Interface edits in a minibinder against a DUF317 domain-containing protein

The target was a DUF317 domain-containing protein from Catenulisporales.

Target sequence: MNTPSNTKSDHQPYIELVRLALQLKDIHPGATVPSLGGLRAAAITVLPPDADFEDAWHPTFADASRVELRWNEEDGWTLAAFPQDLSNGPTIWRRGFGVLLTPEEVATWLDLLLTMPSASASRDDGPYRSHQQTDRAFEADLAVYSR

Starting binder sequence: SKYNLAGIAYSHEKVRGFLEIVRSLSQEGKTAEAIELAEEILEGIKDYPKKFARPRRVAFFFLEFLYNQ

All structures and binding outcomes described here were computed, and none was measured in an experiment.

Design 1. The edits K50F and R54I were made together on the starting binder, which served as the first baseline, and predicted binding was far weaker. Binder Lys50, in a loop, had only grazed target Phe53. Binder Arg54, on helix 3, had formed a salt bridge with target Asp111, hydrogen-bonded to the Asp26 backbone and rested against Thr115. The variant could not be placed reliably. Isoleucine's lack of a polar side chain was a plausible cause, although the two edits were not separated.

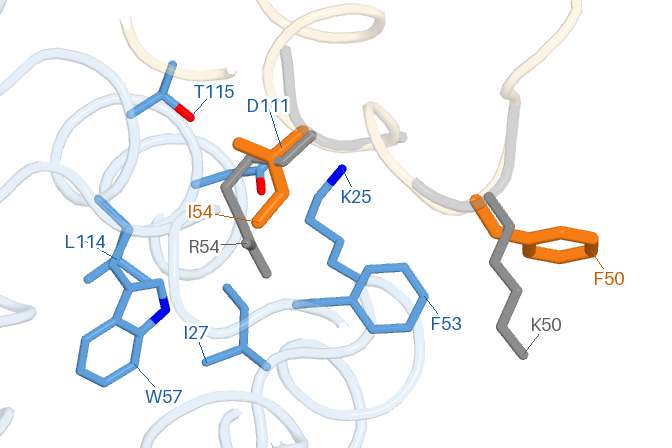
R54I and K50F laid onto the baseline pose near target Phe53, Asp111 and Thr115, with old side chains in gray, new ones in orange and target residues in blue. Each close-up shows one of several predicted models, with close polar atoms joined by dashes; a bond that most other predictions lack is treated as absent in the text.

Design 2. With H12P, on helix 1, the modelled interface deteriorated. Binder His12 had lain against Asp55 and Ala56 in a target loop, and no dependable pose emerged with proline. Proline removed both the imidazole ring and a backbone hydrogen-bond donor, so either lost packing or a disturbed helix could have been responsible.

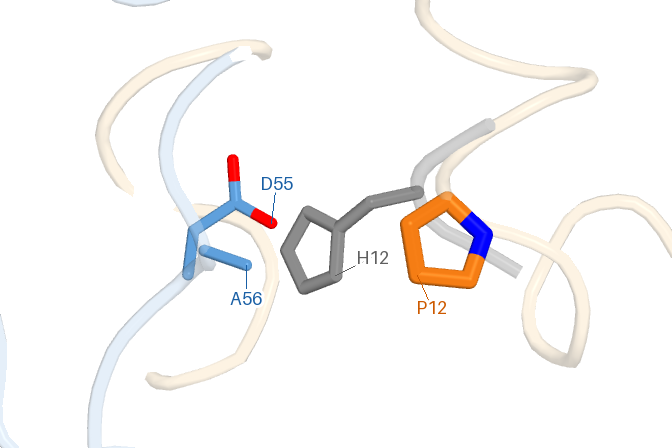
H12P beside target Asp55 and Ala56.

Design 3. Pairing R54Y with V58Q, both on helix 3, gave a design far inferior by the score. In the baseline, binder Arg54 paired with target Asp111, while binder Val58 sat against target Leu112 and Thr115. The variant's binding mode was uncertain. Tyrosine gave up a complementary charge, and glutamine brought a polar amide to a largely nonpolar contact; either might have hurt.

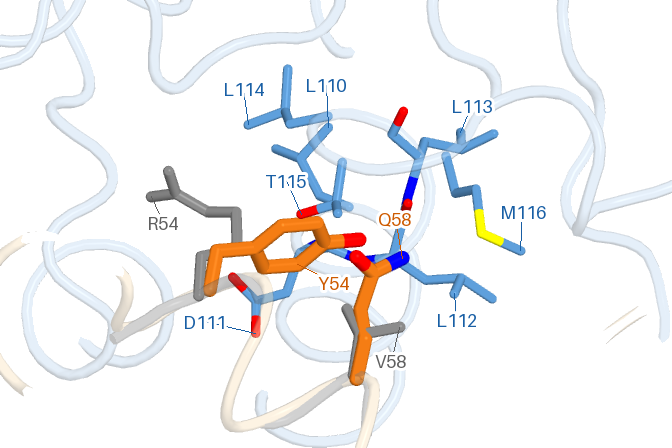
R54Y and V58Q superimposed on the baseline pose, with target Asp111, Leu112 and Thr115.

Design 4. R16Q and K50W together left predicted binding much weaker. Binder Arg16, on helix 1, had contacted target His58 and Thr115 and donated a hydrogen bond to the Trp57 backbone, spanning a loop and a helix. Glutamine was shorter and neutral, while tryptophan added bulk to the binder loop near target Phe53. With no trustworthy pose and two simultaneous edits, the loss could not be assigned to either.

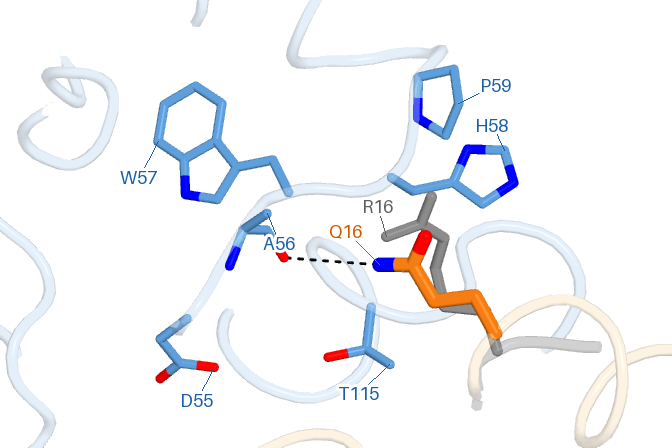
R16Q among target Trp57, His58 and Thr115.

Design 5. R23F was made on helix 1, and the modelled interface improved. Binder Arg23 had lain across target Met116, Ser118 and Ala119, with a hydrogen bond to the Ser118 backbone. Phe23 gave up Ser118 but kept Met116 and Ala119, and binder Phe62 gained a contact with target Leu112. An aromatic ring apparently suited this nonpolar patch well enough to outweigh the lost hydrogen bond. This design became the baseline.

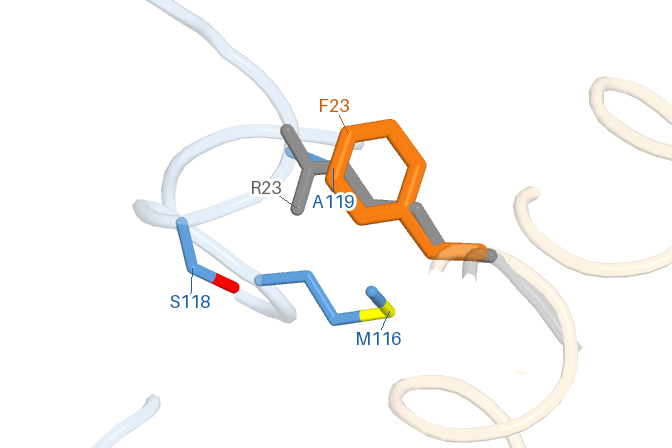
R23F against target Met116, Ser118 and Ala119.

Design 6. After E20L and F23Y, both on helix 1, predicted binding was far weaker than for the new baseline. Binder Glu20 had touched target Met116 and hydrogen-bonded to Ser118, a bond that a leucine side chain could not make. Tyrosine added a hydroxyl to the ring facing target Met116 and Ala119. The variant had no reliable pose, and this pair alone did not show which edit mattered.

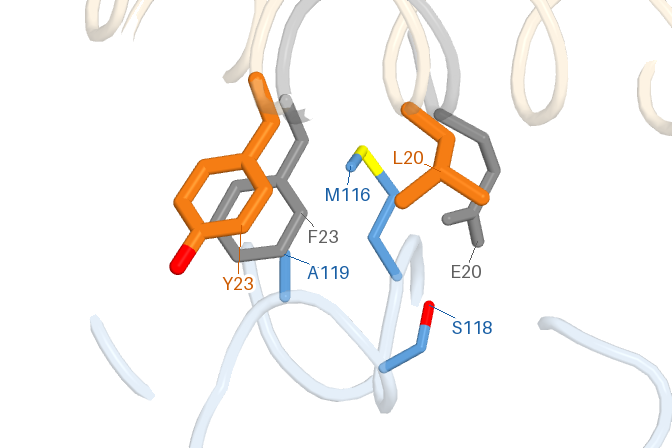
E20L and F23Y near target Met116, Ser118 and Ala119.

Design 7. The combination of E20I and F62L was far inferior by the score. Isoleucine removed the binder carboxylate that had bonded to target Ser118. On helix 3, leucine replaced the broad ring of binder Phe62, which had covered target Leu112 and Met116. The complex was too uncertain to interpret, leaving both the lost polar contact and reduced hydrophobic coverage as possible causes.

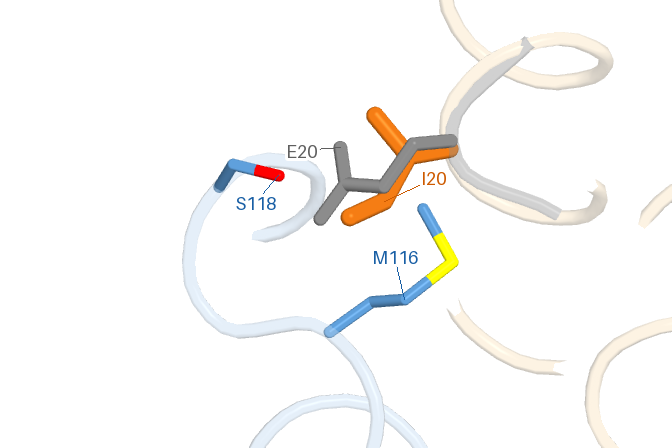
E20I laid onto the baseline pose beside target Met116 and Ser118.

Design 8. When E20K and R54K were introduced, the modelled interface deteriorated sharply. The first edit reversed the binder's charge beside target Ser118. The second kept a positive charge but removed the guanidinium group of binder Arg54, which in this baseline engaged target Asp111 and the backbones of Lys25 and Asp26. No convincing pose resulted, and either change could have disrupted hydrogen bonding.

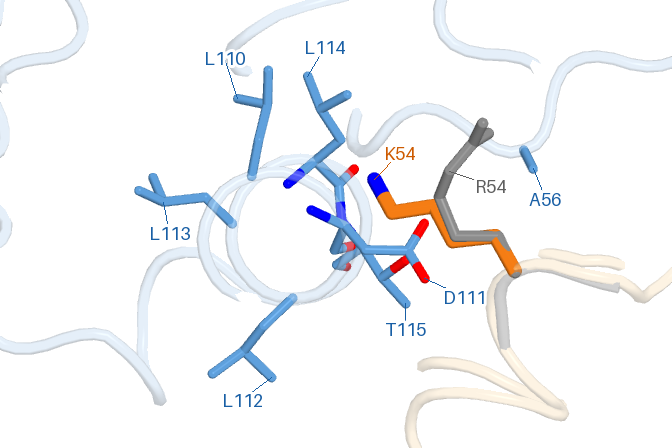
R54K superimposed on the baseline pose near target Ala56, Asp111 and Thr115.

Design 9. F62Y, on helix 3, made predicted binding weaker. Binder Phe62 had reached both Leu112 and Met116 of the target, whereas Tyr62 retained only Met116. Binder Arg54 picked up packing against target Asp55 and a hydrogen bond to its backbone, but these did not compensate. The added hydroxyl probably fitted poorly on this hydrophobic surface, where it found no target partner.

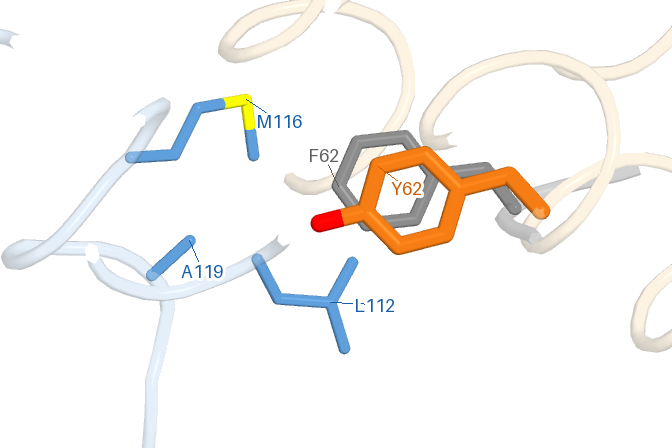
F62Y beside target Leu112, Met116 and Ala119.

Design 10. The single edit R16H produced a design far inferior by the score. Binder Arg16 had stretched from helix 1 to target His58 and Thr115, and the histidine variant could not be positioned with confidence. Histidine's shorter, mostly neutral side chain suggested that this site depended on arginine's reach, its charge or both.

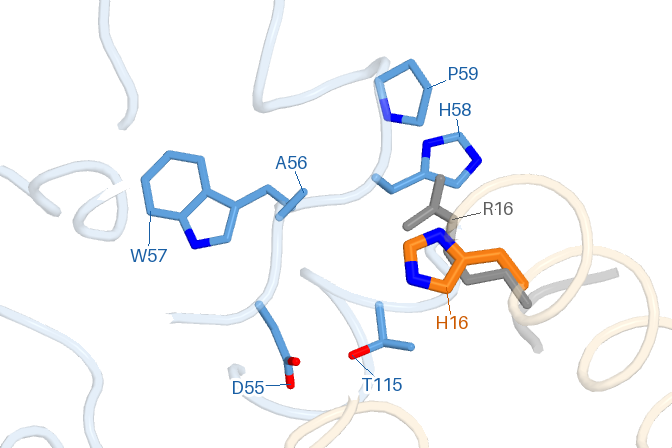
R16H with target Trp57, His58, Pro59 and Thr115.

Design 11. With E20Q alone, predicted binding became much weaker. Binder Glu20 had leaned on target Met116 and bonded to Ser118; the variant yielded no dependable pose. Because glutamine was similar in size and still able to hydrogen-bond, the result pointed to a need for the charged carboxylate itself. That reading also fitted the paired designs carrying leucine, isoleucine or lysine here.

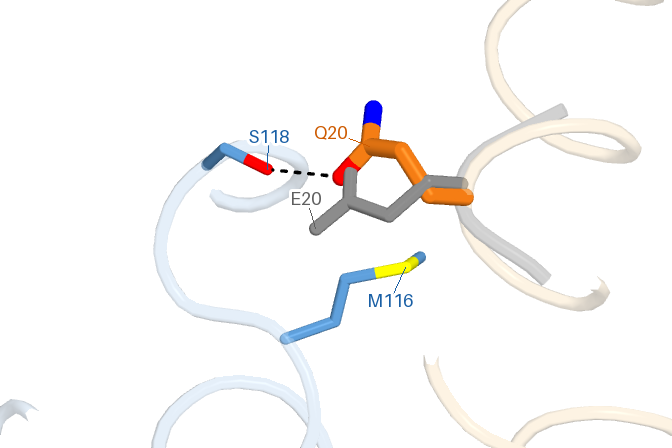
E20Q next to target Met116 and Ser118.

Design 12. Y10D, in a binder loop, was superior by the score. Neither Tyr10 nor Asp10 made a persistent contact with the target, and the change seen elsewhere was that binder His12 stopped packing against target Glu54. The contacts therefore did not explain the gain, although an indirect effect on local conformation or overall charge was possible. The baseline now carried Y10D and R23F.

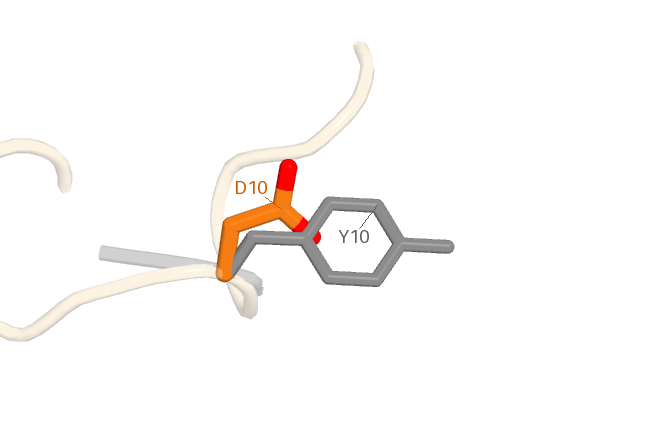
Y10D, with no target residue close enough to be drawn.

Design 13. R57H, on helix 3, caused the modelled interface to deteriorate greatly. Binder Arg57 had formed a salt bridge with target Asp111 and lain along Lys25, bonding to its backbone despite the neighbouring positive charges. His57 made only a hydrogen bond to Asp111, and binder Arg54 lost its packing against that same target residue. Any relief of charge repulsion seemed to be worth much less than the lost salt bridge and backbone bond.

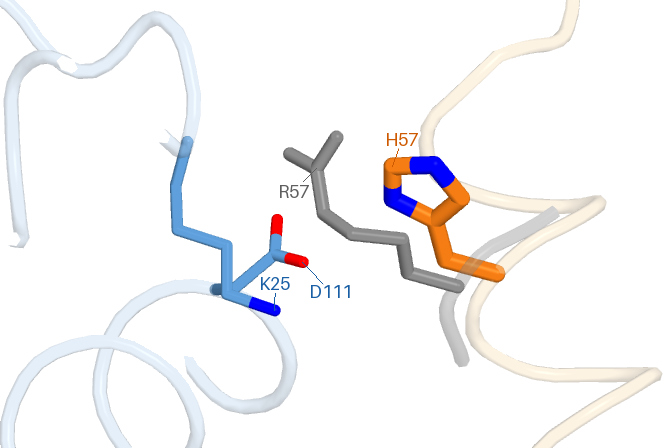
R57H beside target Lys25 and Asp111.

Design 14. Made on its own, R54K left predicted binding far weaker. Binder Lys54 preserved the salt bridge with target Asp111 and the bond to the Lys25 backbone, but lost the bond to the Asp26 backbone and the packing against Asp111. A new contact between binder Phe62 and target Ala119 did not offset this. Positive charge alone appeared insufficient, probably because arginine's flat guanidinium could engage more partners at once.

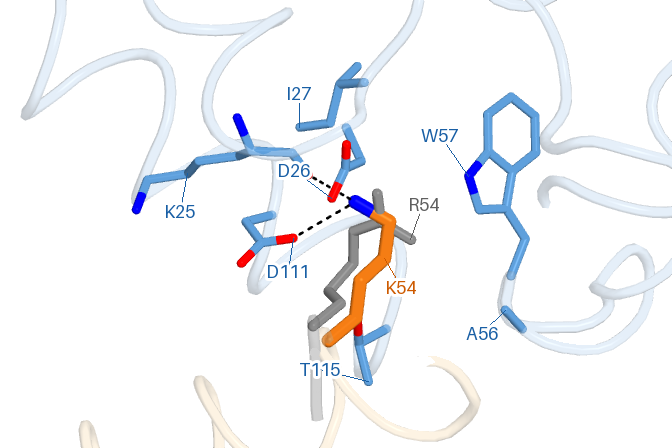
R54K among target Lys25, Asp26 and Asp111.

Design 15. L19F together with R54N was far inferior by the score. Binder Leu19, on helix 1, had rested on target Met116, where a larger ring might have caused crowding. Asparagine at binder position 54 lacked the length and charge with which arginine had linked target Asp111 to the Lys25 and Asp26 backbones. The pose was unresolved, and the separate effect of L19F remained unknown.

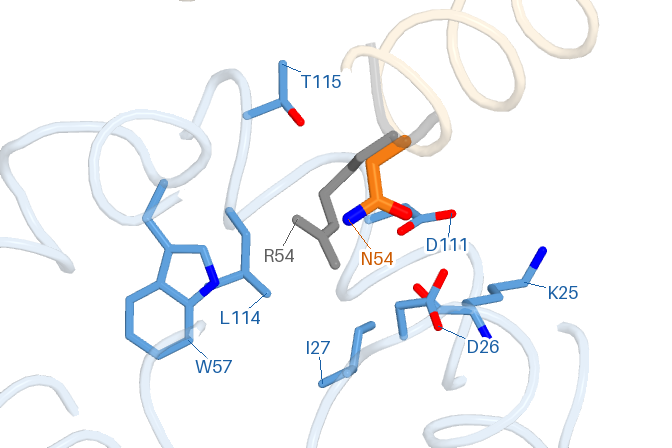
R54N laid onto the baseline pose near target Lys25, Asp26 and Asp111.

Design 16. With R16P and R54Q, the modelled interface deteriorated severely. In this baseline, binder Arg16 bonded to the backbone of target Asp55 and touched His58 and Thr115. Proline could not offer that reach and risked bending helix 1, while glutamine at binder position 54 could not form the salt bridge to target Asp111. No reliable complex was obtained, and both edits may have contributed.

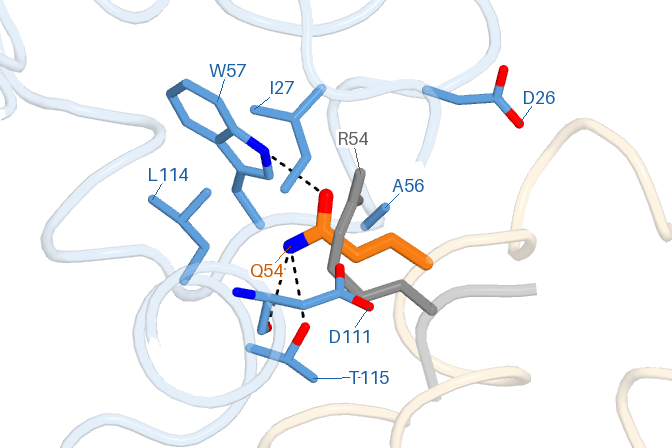
R54Q near target Asp26, Trp57 and Asp111.

Design 17. V58W, on helix 3, gave much weaker predicted binding. Binder Val58 had fitted against target Leu112 and Thr115, and the tryptophan variant had no well-defined placement. Since the side chain stayed hydrophobic, size was the likelier problem: a bulky indole may have held the binder and target helices apart.

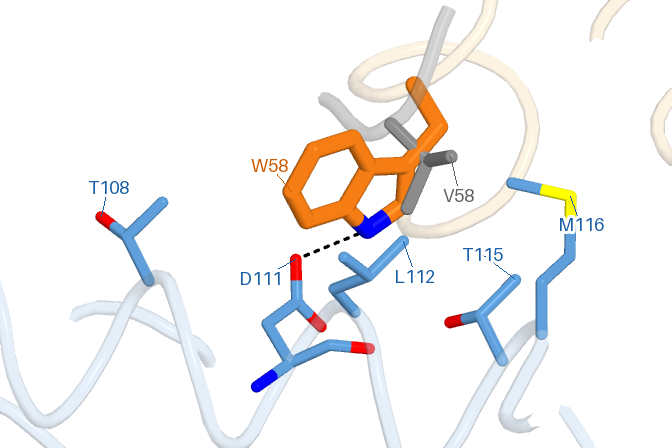
V58W facing target Asp111, Leu112 and Thr115.

Design 18. The design carrying R54T was far inferior by the score. Binder Thr54 still touched target Asp111 and hydrogen-bonded to it, but the salt bridge and the bonds to the Lys25 and Asp26 backbones were gone. Binder Lys50 gained packing against target Phe53. As with lysine, keeping a link to Asp111 apparently could not replace arginine's wider network.

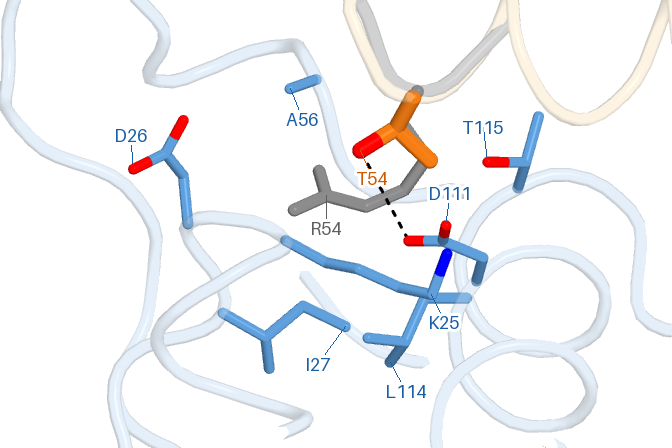
R54T with target Lys25, Asp26 and Asp111.

Design 19. F23Y and F61Y were made together, and predicted binding was stronger. On helix 3, binder Phe61 had touched target Thr108. Tyr61 kept that contact, packed against target Asp111 and hydrogen-bonded to both Lys25 and Asp111. On helix 1, binder Tyr23 retained target Ala119 but lost Met116. Binder Arg54 also gained packing against target Asp55 and a bond to it through its own backbone. The polar partners of Tyr61 offered a plausible explanation, though neither edit was tested alone. Both were carried forward, and the tolerance of Tyr23 here suggested that E20L had been the main liability in design 6.

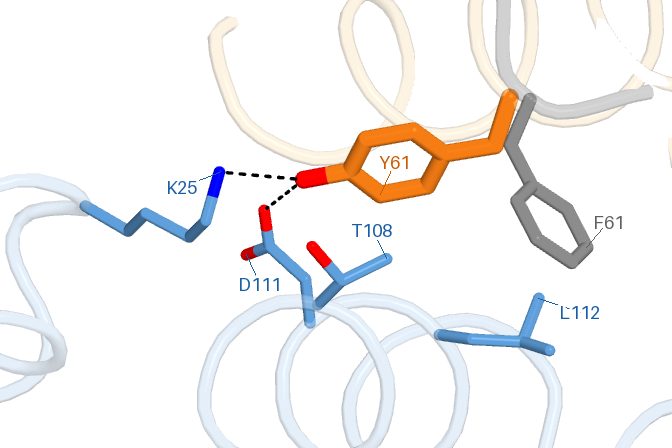
F61Y among target Lys25, Thr108, Asp111 and Leu112.

Design 19 was the best overall. It differed from the starting binder by Y10D, R23Y and F61Y, was far superior to it by the score, and had a confidently modelled interface.

Final binder sequence: SKYNLAGIADSHEKVRGFLEIVYSLSQEGKTAEAIELAEEILEGIKDYPKKFARPRRVAFYFLEFLYNQ

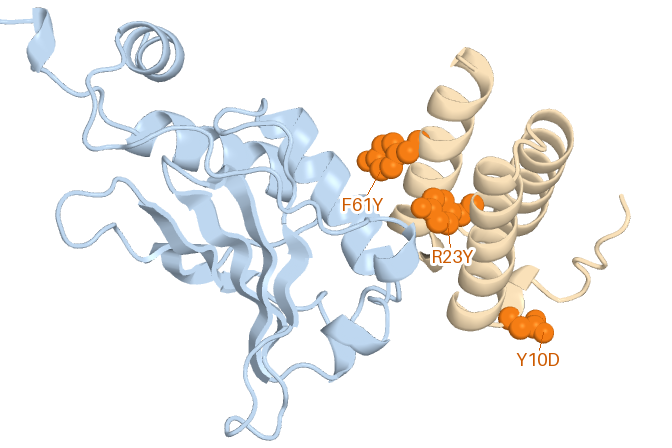
The whole final complex, with the target in pale blue, the binder in pale orange and the side chains that differ from the start as orange spheres.

The predictions favored a binder that surrounded target Asp111 with polar partners while covering Leu112 and Met116 with nonpolar side chains. On binder helix 3, this meant arginine at both 54 and 57, tying target Asp111 to the backbone around Lys25 and Asp26. It also meant a compact valine at 58 and phenylalanine at 62. A ring hydroxyl appeared to suit binder position 61, where it reached target Lys25 and Asp111, but was disfavored at neighbouring position 62.

On binder helix 1, the predictions favored His12 against the target loop at Asp55 and Ala56, the long Arg16 against target His58 and Thr115, and the Glu20 carboxylate beside target Ser118. Binder Leu19 covered target Met116, though it was never varied alone, and an aromatic ring was preferred at binder position 23, beside target Ala119. Aspartate was favored over tyrosine at binder position 10 without an evident contact.

The edits to avoid, by these predictions, were replacements of binder Arg16, Arg54 or Arg57, loss of the negative charge at 20, proline in helix 1 and a bulky ring at 58. Even the conservative edits R54K and E20Q carried large predicted costs, so matching only the charge or only the shape of those side chains was not enough.